# Reshaping a helical minibinder against TolC

A tryptophan sits midway along a helix of the target, the type I secretion protein TolC from Mycobacteriaceae. Acidic side chains lie toward one end of this helix and greasy ones toward the other, and a 66-residue minibinder lays its two helices along it. All structures and binding outcomes described here are computed predictions, not measurements.

Target sequence: MTSAEKTNSTDHRSVELSDDEYVAQTEGAIAHWRARHRAFMDAVDRIEVDPVDPDVYARFDSNGTLVEFEVTDKALRTYTNTELEELIRNVLEETRSRAAAELFGLHAKYLQPNAANFDPDIVGEPYIVPPPI

Starting binder: MISESLKEQLEFLEKQKEPVEARLQKIEETADDEDDEEKERRAKLLEKLISKLRDVIEEFQSQLEQ

Modelled complex:
Amino acid sequence: MTSAEKTNSTDHRSVELSDDEYVAQTEGAIAHWRARHRAFMDAVDRIEVDPVDPDVYARFDSNGTLVEFEVTDKALRTYTNTELEELIRNVLEETRSRAAAELFGLHAKYLQPNAANFDPDIVGEPYIVPPPI
Amino acid sequence: MISESLKEQLEFLEKQKEPVEARLQKIEETADDEDDEEKERRAKLLEKLISKLRDVIEEFQSQLEQ
């Protein structure tokens, strides 16, 4: 059969494969992994987090680094130093938490083998299961 | 958080080099019945695969540095 019949397995056991089969399988897995990674990174670049407060704003990059921070003049006039410190702490903690939750969802969505948006027509079928986080 | 995900992906890819290298070494050690041209062809396929893995690893490493 050679007659185009394929095994219905996403994982060929590497010890038993010919070198030709192993190379073809591994090249497919690499291409698939690169496509999933590219889709994941594109989605990460589009993360937007709902604002926590109208007067204190924070934005974190995908590495968790604070890259924007703004306090309105209104907040500076409204709060004592102690109140403003607590507001800032709360905004930073909650904004970081929301961003992390979005990132975790994207990791599950794109990098888990059973992801709902896994599309083999776009990314190919995996020969090697991606590692879990 | 993204850097941890990329590090796990890199570790996975680095580990994929080991079975490729093991297959390449096995060609040199055990295929007495095969002619030398076939052994050389298979070795070149595996060497090309190692090169592709290296290229992907470098791509992911460059993203980790952003």

Each mutant is built on the running best and compared with it. Target residues are labelled as TolC's or the target's; all others belong to the binder.

## p.Ile2Leu + p.Gln9Ser + p.Leu13Phe + p.Gln63Glu

This mutant ranks level with the starting design, which remains the running best. Ile2, at the beginning of the first helix, touches TolC Phe40, Met41, Val44, Ser62 and Asn63, whereas Leu2 here keeps only TolC Phe40. Ser9 and Glu63 give up hydrogen bonds to the target's His37. Phe13 newly reaches TolC Ala29, Ile30 and Trp33, which may offset those losses.

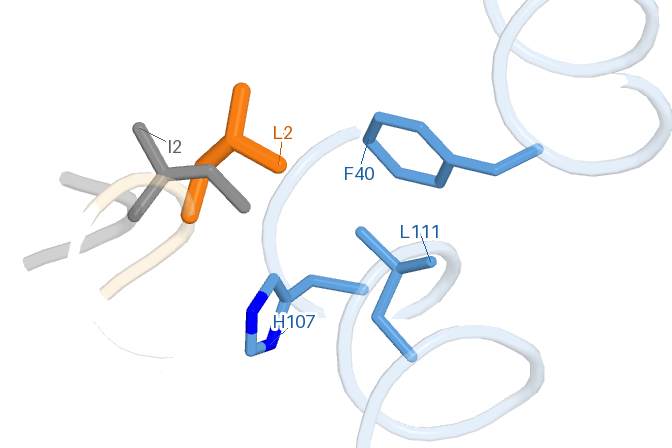
p.Ile2Leu near TolC Phe40, His107 and Leu111, with the old binder overlaid on the new pose (old side chain gray, new one orange, target residues blue). Only one of the repeated predictions is pictured each time, with dashes for its possible hydrogen bonds; the description keeps to bonds found in a majority of the models.

## p.Val20Leu + p.Arg42Lys + p.Leu45Ile + p.Phe60Ser

The calculation has no preference here, and the mutant is set aside. In a shifted pose, Leu20 extends from TolC Tyr22 to Thr26, and Ile45 settles on TolC Val23. Lys42 preserves the salt bridge to the target's Asp19, suggesting that either positive side chain serves. Against the added packing, Ser60 surrenders most of the phenylalanine's contact with TolC His37.

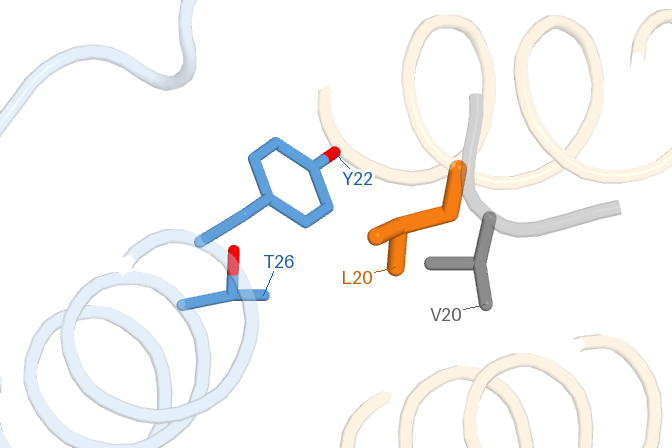
p.Val20Leu beside TolC Tyr22 and Thr26.

## p.Ile2Asn + p.Gln9Trp + p.Pro19Phe + p.Leu45Tyr

The combination ranks far lower, and no reliable binding arrangement emerges. Asn2 puts a polar amide where isoleucine met greasy target side chains. Trp9 replaces a hydrogen-bond partner of TolC His37, while positions 19 and 45, which only grazed the target, receive bulky rings. Any of these could be responsible.

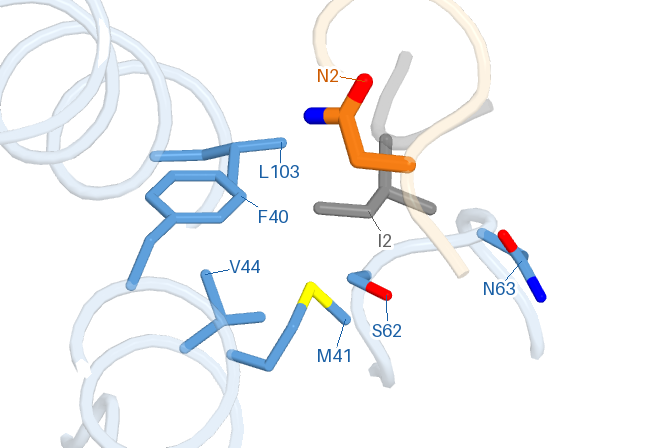
p.Ile2Asn with TolC Phe40, Met41, Val44 and Leu103.

## p.Phe12Glu

The score is essentially unchanged, so Phe12 stays. Neither side chain holds a steady target contact in this comparison, which probably explains why such a drastic chemical swap matters so little.

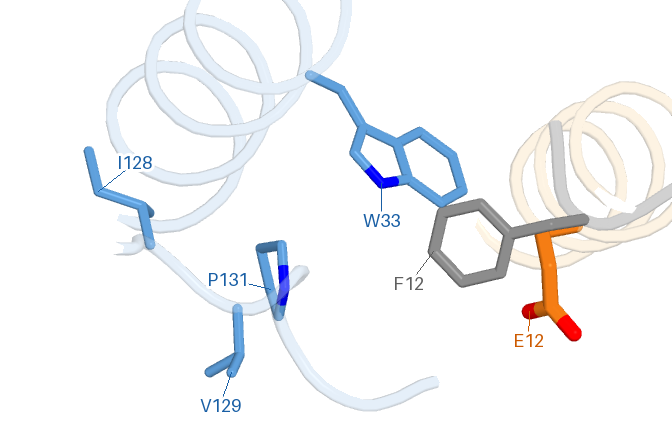
p.Phe12Glu near TolC Trp33, Ile128, Val129 and Pro131.

## p.Gln16Gly + p.Pro19Tyr + p.Arg42Lys + p.Leu49Val

The calculation strongly disfavors this mutant and cannot place it with confidence. Leu49, in the second helix, rested on TolC Tyr22, Val23 and Thr26, and valine may be too short to do so. Gly16 could also loosen the first helix, and Tyr19 adds bulk near TolC Tyr22. Lys42, tolerated earlier, is a less likely cause.

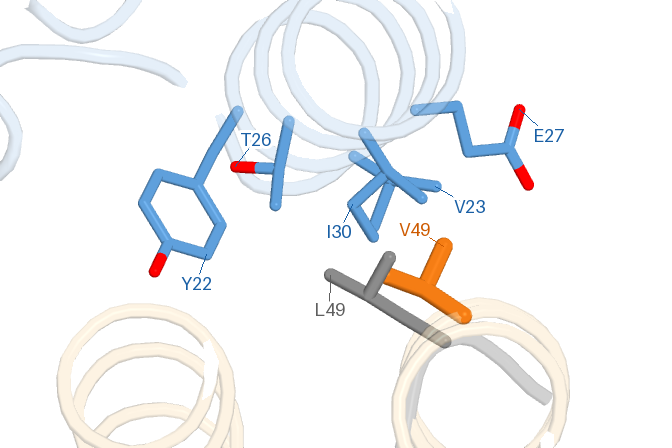
p.Leu49Val overlaid on the earlier design's pose, with TolC Tyr22, Val23 and Thr26.

## p.Leu6Gly + p.Arg23Phe + p.Leu46Glu + p.Gln63Glu

By the score this set is far inferior, and its placement is uncertain. Arg23 forms a salt bridge with TolC Asp19 and a hydrogen bond to the backbone of TolC Leu17, and phenylalanine can make neither. Glu46 brings negative charge near the same aspartate, and Gly6 may weaken its helix, so the blame cannot be assigned.

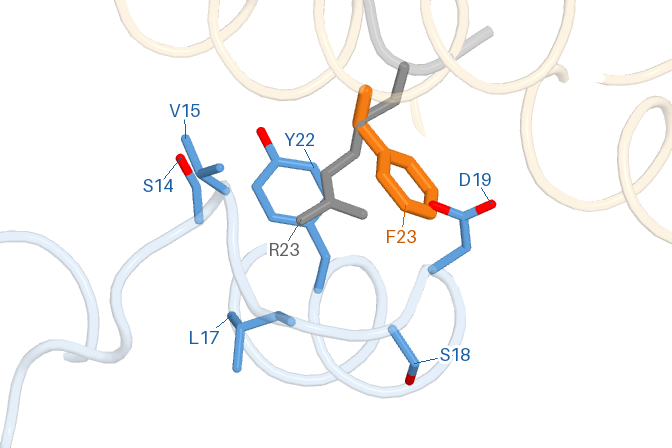
p.Arg23Phe overlaid on the earlier design's pose, with TolC Leu17, Asp19 and Tyr22.

## p.Val56Glu

This replacement ranks about the same and is not kept. Valine leaned on TolC Arg34, while glutamate forms a salt bridge with it and touches TolC Ile30. The pose shifts, however, and Lys52 loses its salt bridge to the target's Glu27. A new charge pair can apparently be cancelled by losses elsewhere.

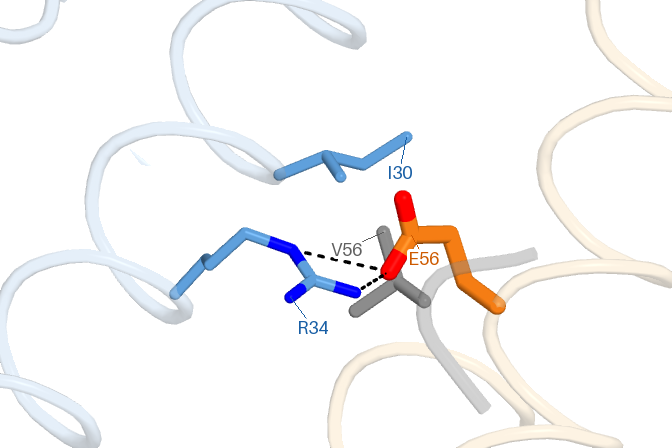
p.Val56Glu beside TolC Ile30 and Arg34.

## p.Ile2Thr + p.Glu8Leu + p.Gln9Glu + p.Leu45His

The mutant ranks lower. Thr2 hydrogen-bonds to TolC Ser62 and still touches Met41 of the target, but lets go of TolC Phe40 and Val44. Leu8 loses contact with TolC Ile133, and Glu9 lies against TolC Trp33 and His37 without the former hydrogen bond. His45 gains a hydrogen bond to TolC Asp20, seemingly too little compensation.

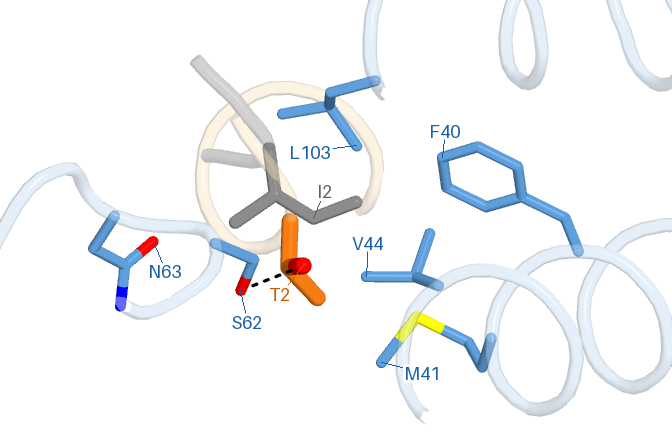
p.Ile2Thr among TolC Phe40, Met41, Val44 and Ser62.

## p.Glu8Gln + p.Gln9Ser + p.Leu13Glu + p.Val56Phe

These replacements are heavily disfavored by the calculation, which finds no trustworthy pose. Ser9 was tolerated before, and Gln8 is a mild change. More plausibly, Glu13 brings charge to a position facing TolC Ile30 and Trp33, or Phe56 crowds TolC Arg34.

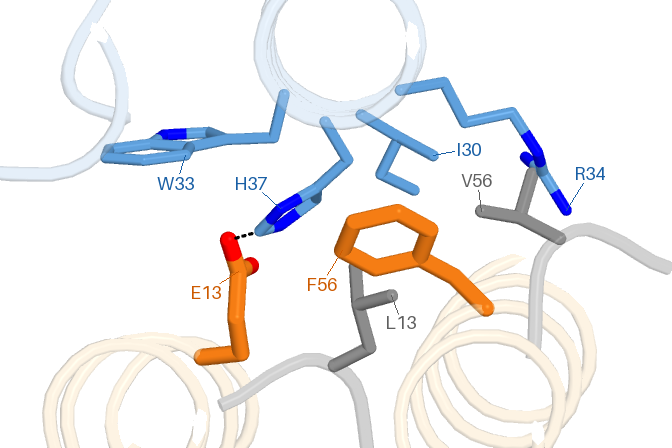
p.Val56Phe and p.Leu13Glu with TolC Ile30, Trp33, Arg34 and His37.

## p.Arg41Lys + p.Leu49Trp + p.Glu59Leu + p.Phe60Val

This mutant is inferior by the score. Lys41 drops the salt bridge to TolC Asp20, and Leu59 the one to TolC Arg34, although Val60 still touches the target's His37. Trp49 leaves TolC Tyr22 and Val23 to lie over TolC Thr26, Glu27 and Ile30, and Leu53 loses its hold on that isoleucine. The large ring may be displacing its neighbor.

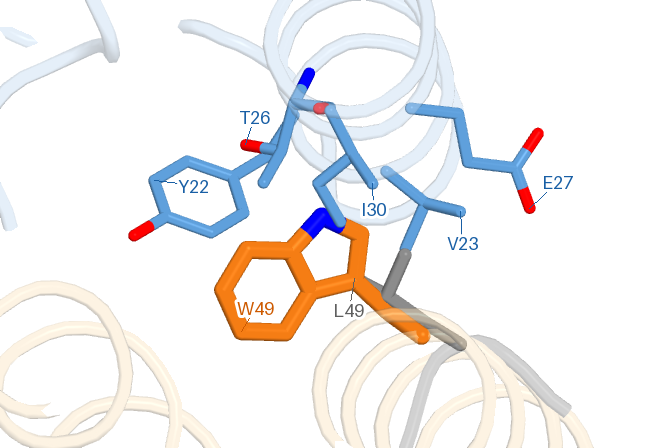
p.Leu49Trp along TolC Tyr22, Val23, Thr26, Glu27 and Ile30.

## p.Glu8Lys + p.Phe12Val + p.Arg42Leu + p.Glu59Ala

The ranking falls sharply, and the modelled complex is unreliable. Leu42 and Ala59 cannot sustain the salt bridges to TolC Asp19 and Arg34, a plausible double cost. Lys8 also reverses a charge beside TolC Ile133, while Val12 alters a position that had no steady contact.

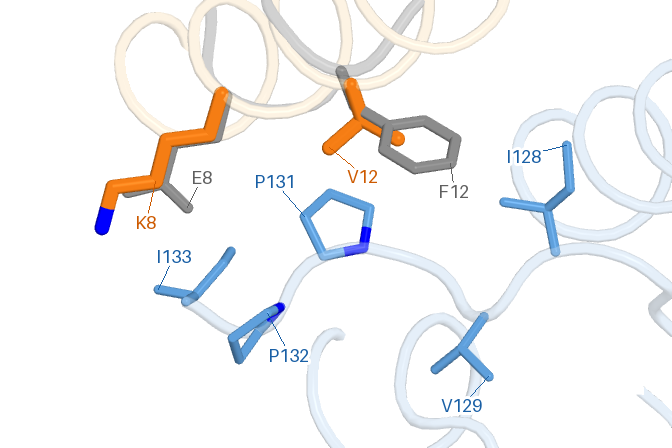
p.Phe12Val and p.Glu8Lys overlaid on the earlier design's pose, near TolC Ile128, Pro131 and Ile133.

## p.Arg23Gly

On its own, this replacement ranks far lower and leaves no dependable pose. Glycine removes the salt bridge to TolC Asp19, the hydrogen bond to TolC Leu17's backbone and the packing against TolC Tyr22. It may also soften the helix, but the similar fate of the Phe23 mutant suggests that arginine's own chemistry matters.

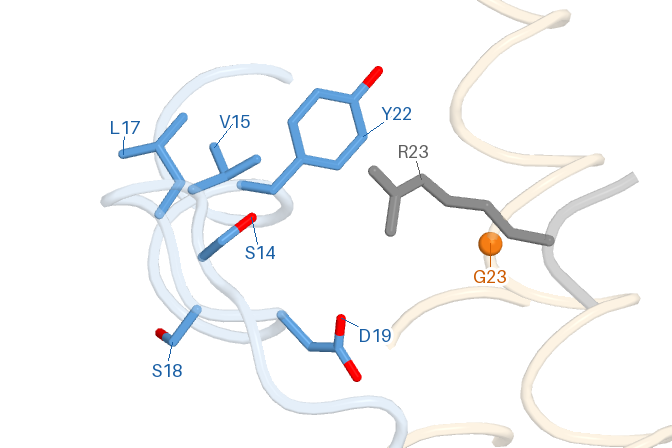
p.Arg23Gly with TolC Leu17, Asp19 and Tyr22.

## p.Glu8Ile

The calculation is indifferent, and the starting design remains the running best. Glu8 touched Ile133 at the target's tail, whereas Ile8 finds no steady partner. That contact appears dispensable.

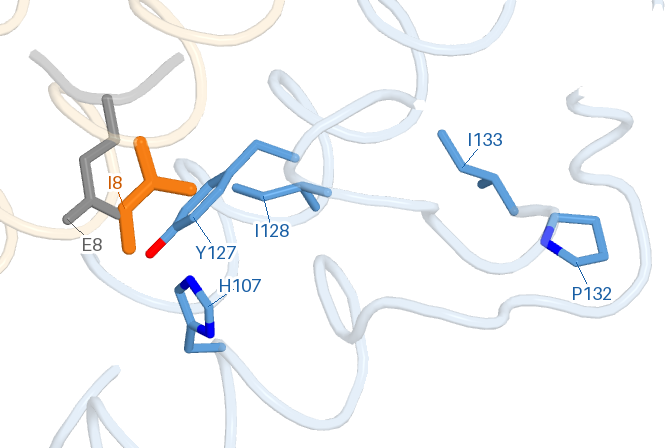
p.Glu8Ile near TolC His107, Pro132 and Ile133.

## p.Gln63Asp

The calculation favors this replacement, making it the new running best. Near the end of the second helix, Asp63 keeps glutamine's hydrogen bond and packing with TolC His37 and adds contact with TolC Met41. Elsewhere, Ser5, Gln16 and Leu46 gain contacts with the target's Phe40, Trp33 and Tyr22, respectively. The shorter side chain may allow a closer fit, since charge alone seems insufficient: Glu63 only brushed the histidine in the first mutant.

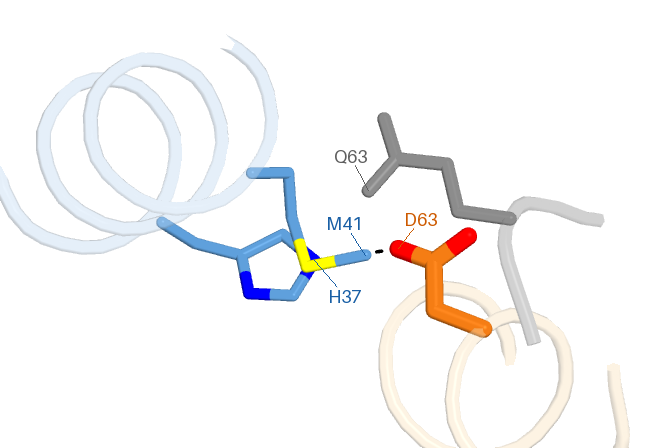
p.Gln63Asp beside TolC His37 and Met41.

## p.Ile2His + p.Ser5His + p.Gln9Val + p.Phe12Gln

Against the Asp63 design, this mutant ranks lower. His2 loses TolC Phe40 and Val44, while His5 touches more of the target but gives up serine's hydrogen bond to TolC His107. Val9 moves from TolC Leu111 to Trp33, and Gln12 leaves that tryptophan for TolC Pro126. The pose shifts, and Leu13 and Gln16 also lose the tryptophan, which may contribute to the decline.

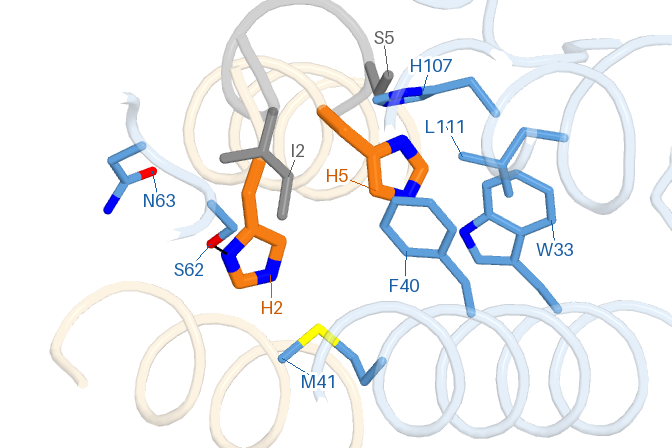
p.Ile2His and p.Ser5His with TolC Trp33, Phe40, Met41, Ser62 and His107.

## p.Met1Ser

Superior by the score, this mutant becomes the running best, with Asp63 retained. Met1 only skimmed the target's loop around Ser62, whereas Ser1 rests against TolC Asn63, and Ser3 gains a hydrogen bond to that asparagine. A small first residue probably lets the binder's tip nestle against the loop.

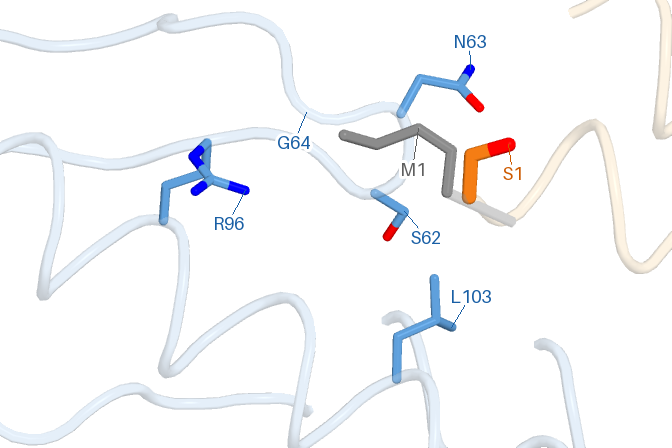
p.Met1Ser near TolC Ser62, Asn63, Gly64 and Leu103.

## p.Ile2Leu + p.Ser5Ile + p.Leu53Phe + p.Asp55Gly

This set ranks higher, and all four replacements are carried forward. Leu2 trades TolC Val44 for Phe40 and Leu103, keeps its backbone hydrogen bond to TolC Ser62 and adds one to TolC Asn63. Ile5 exchanges a hydrogen bond to TolC His107 for packing across the target's Phe40, Leu103 and His107. Phe53 spreads from TolC Ile30 onto Thr26 and Trp33, while position 55 still has no steady contact.

Fuller hydrophobic packing is a likely explanation, but no single replacement can take the credit. Leu2 made fewer contacts in the first mutant, so its fit seems to depend on its neighbors.

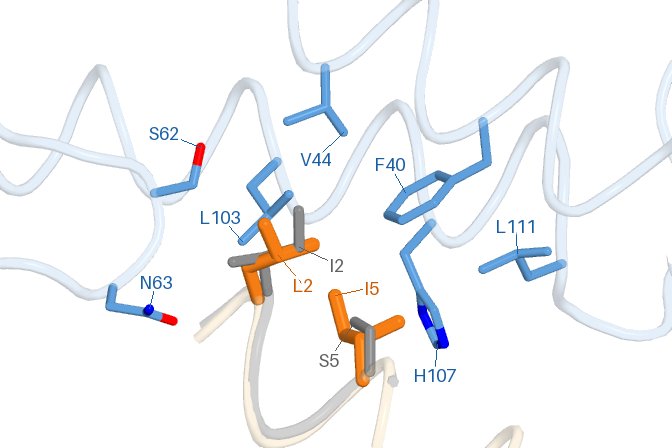
p.Ile2Leu and p.Ser5Ile with TolC Phe40, Ser62, Asn63, Leu103 and His107.

## The resulting design

The best design overall carries p.Met1Ser + p.Ile2Leu + p.Ser5Ile + p.Leu53Phe + p.Asp55Gly + p.Gln63Asp. It ranks far higher than the start, and its interface is predicted with confidence.

Final binder: SLSEILKEQLEFLEKQKEPVEARLQKIEETADDEDDEEKERRAKLLEKLISKFRGVIEEFQSDLEQ

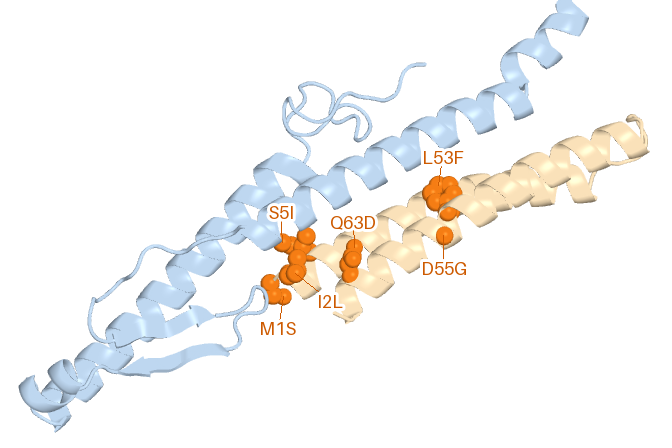
The final complex, with TolC pale blue, the binder pale orange and side chains that differ from the start as orange spheres.

## What this target wants from a binder

At the acidic end of the site, the predictions favor positive side chains: Arg23 above all, arginine or lysine at 42 facing TolC Asp19, and Arg41 facing TolC Asp20. Along the middle they favor leucine at 49 and a broad hydrophobic residue such as Phe53 against TolC Ile30 and Trp33, flanked by Lys52 and Glu59 pairing with the target's Glu27 and Arg34.

At the other end, the predictions favor a small Ser1, a short acidic Asp63 beside TolC His37, and aliphatic side chains at 2 and 5 against TolC Phe40 and Leu103. Positions 8 and 12 tolerated single replacements in the starting design.

The clearest thing to avoid is removing Arg23. Polar residues at 2, resizing Leu49 and stripping salt bridges also accompany lower rankings, though that evidence comes from mutants with several replacements.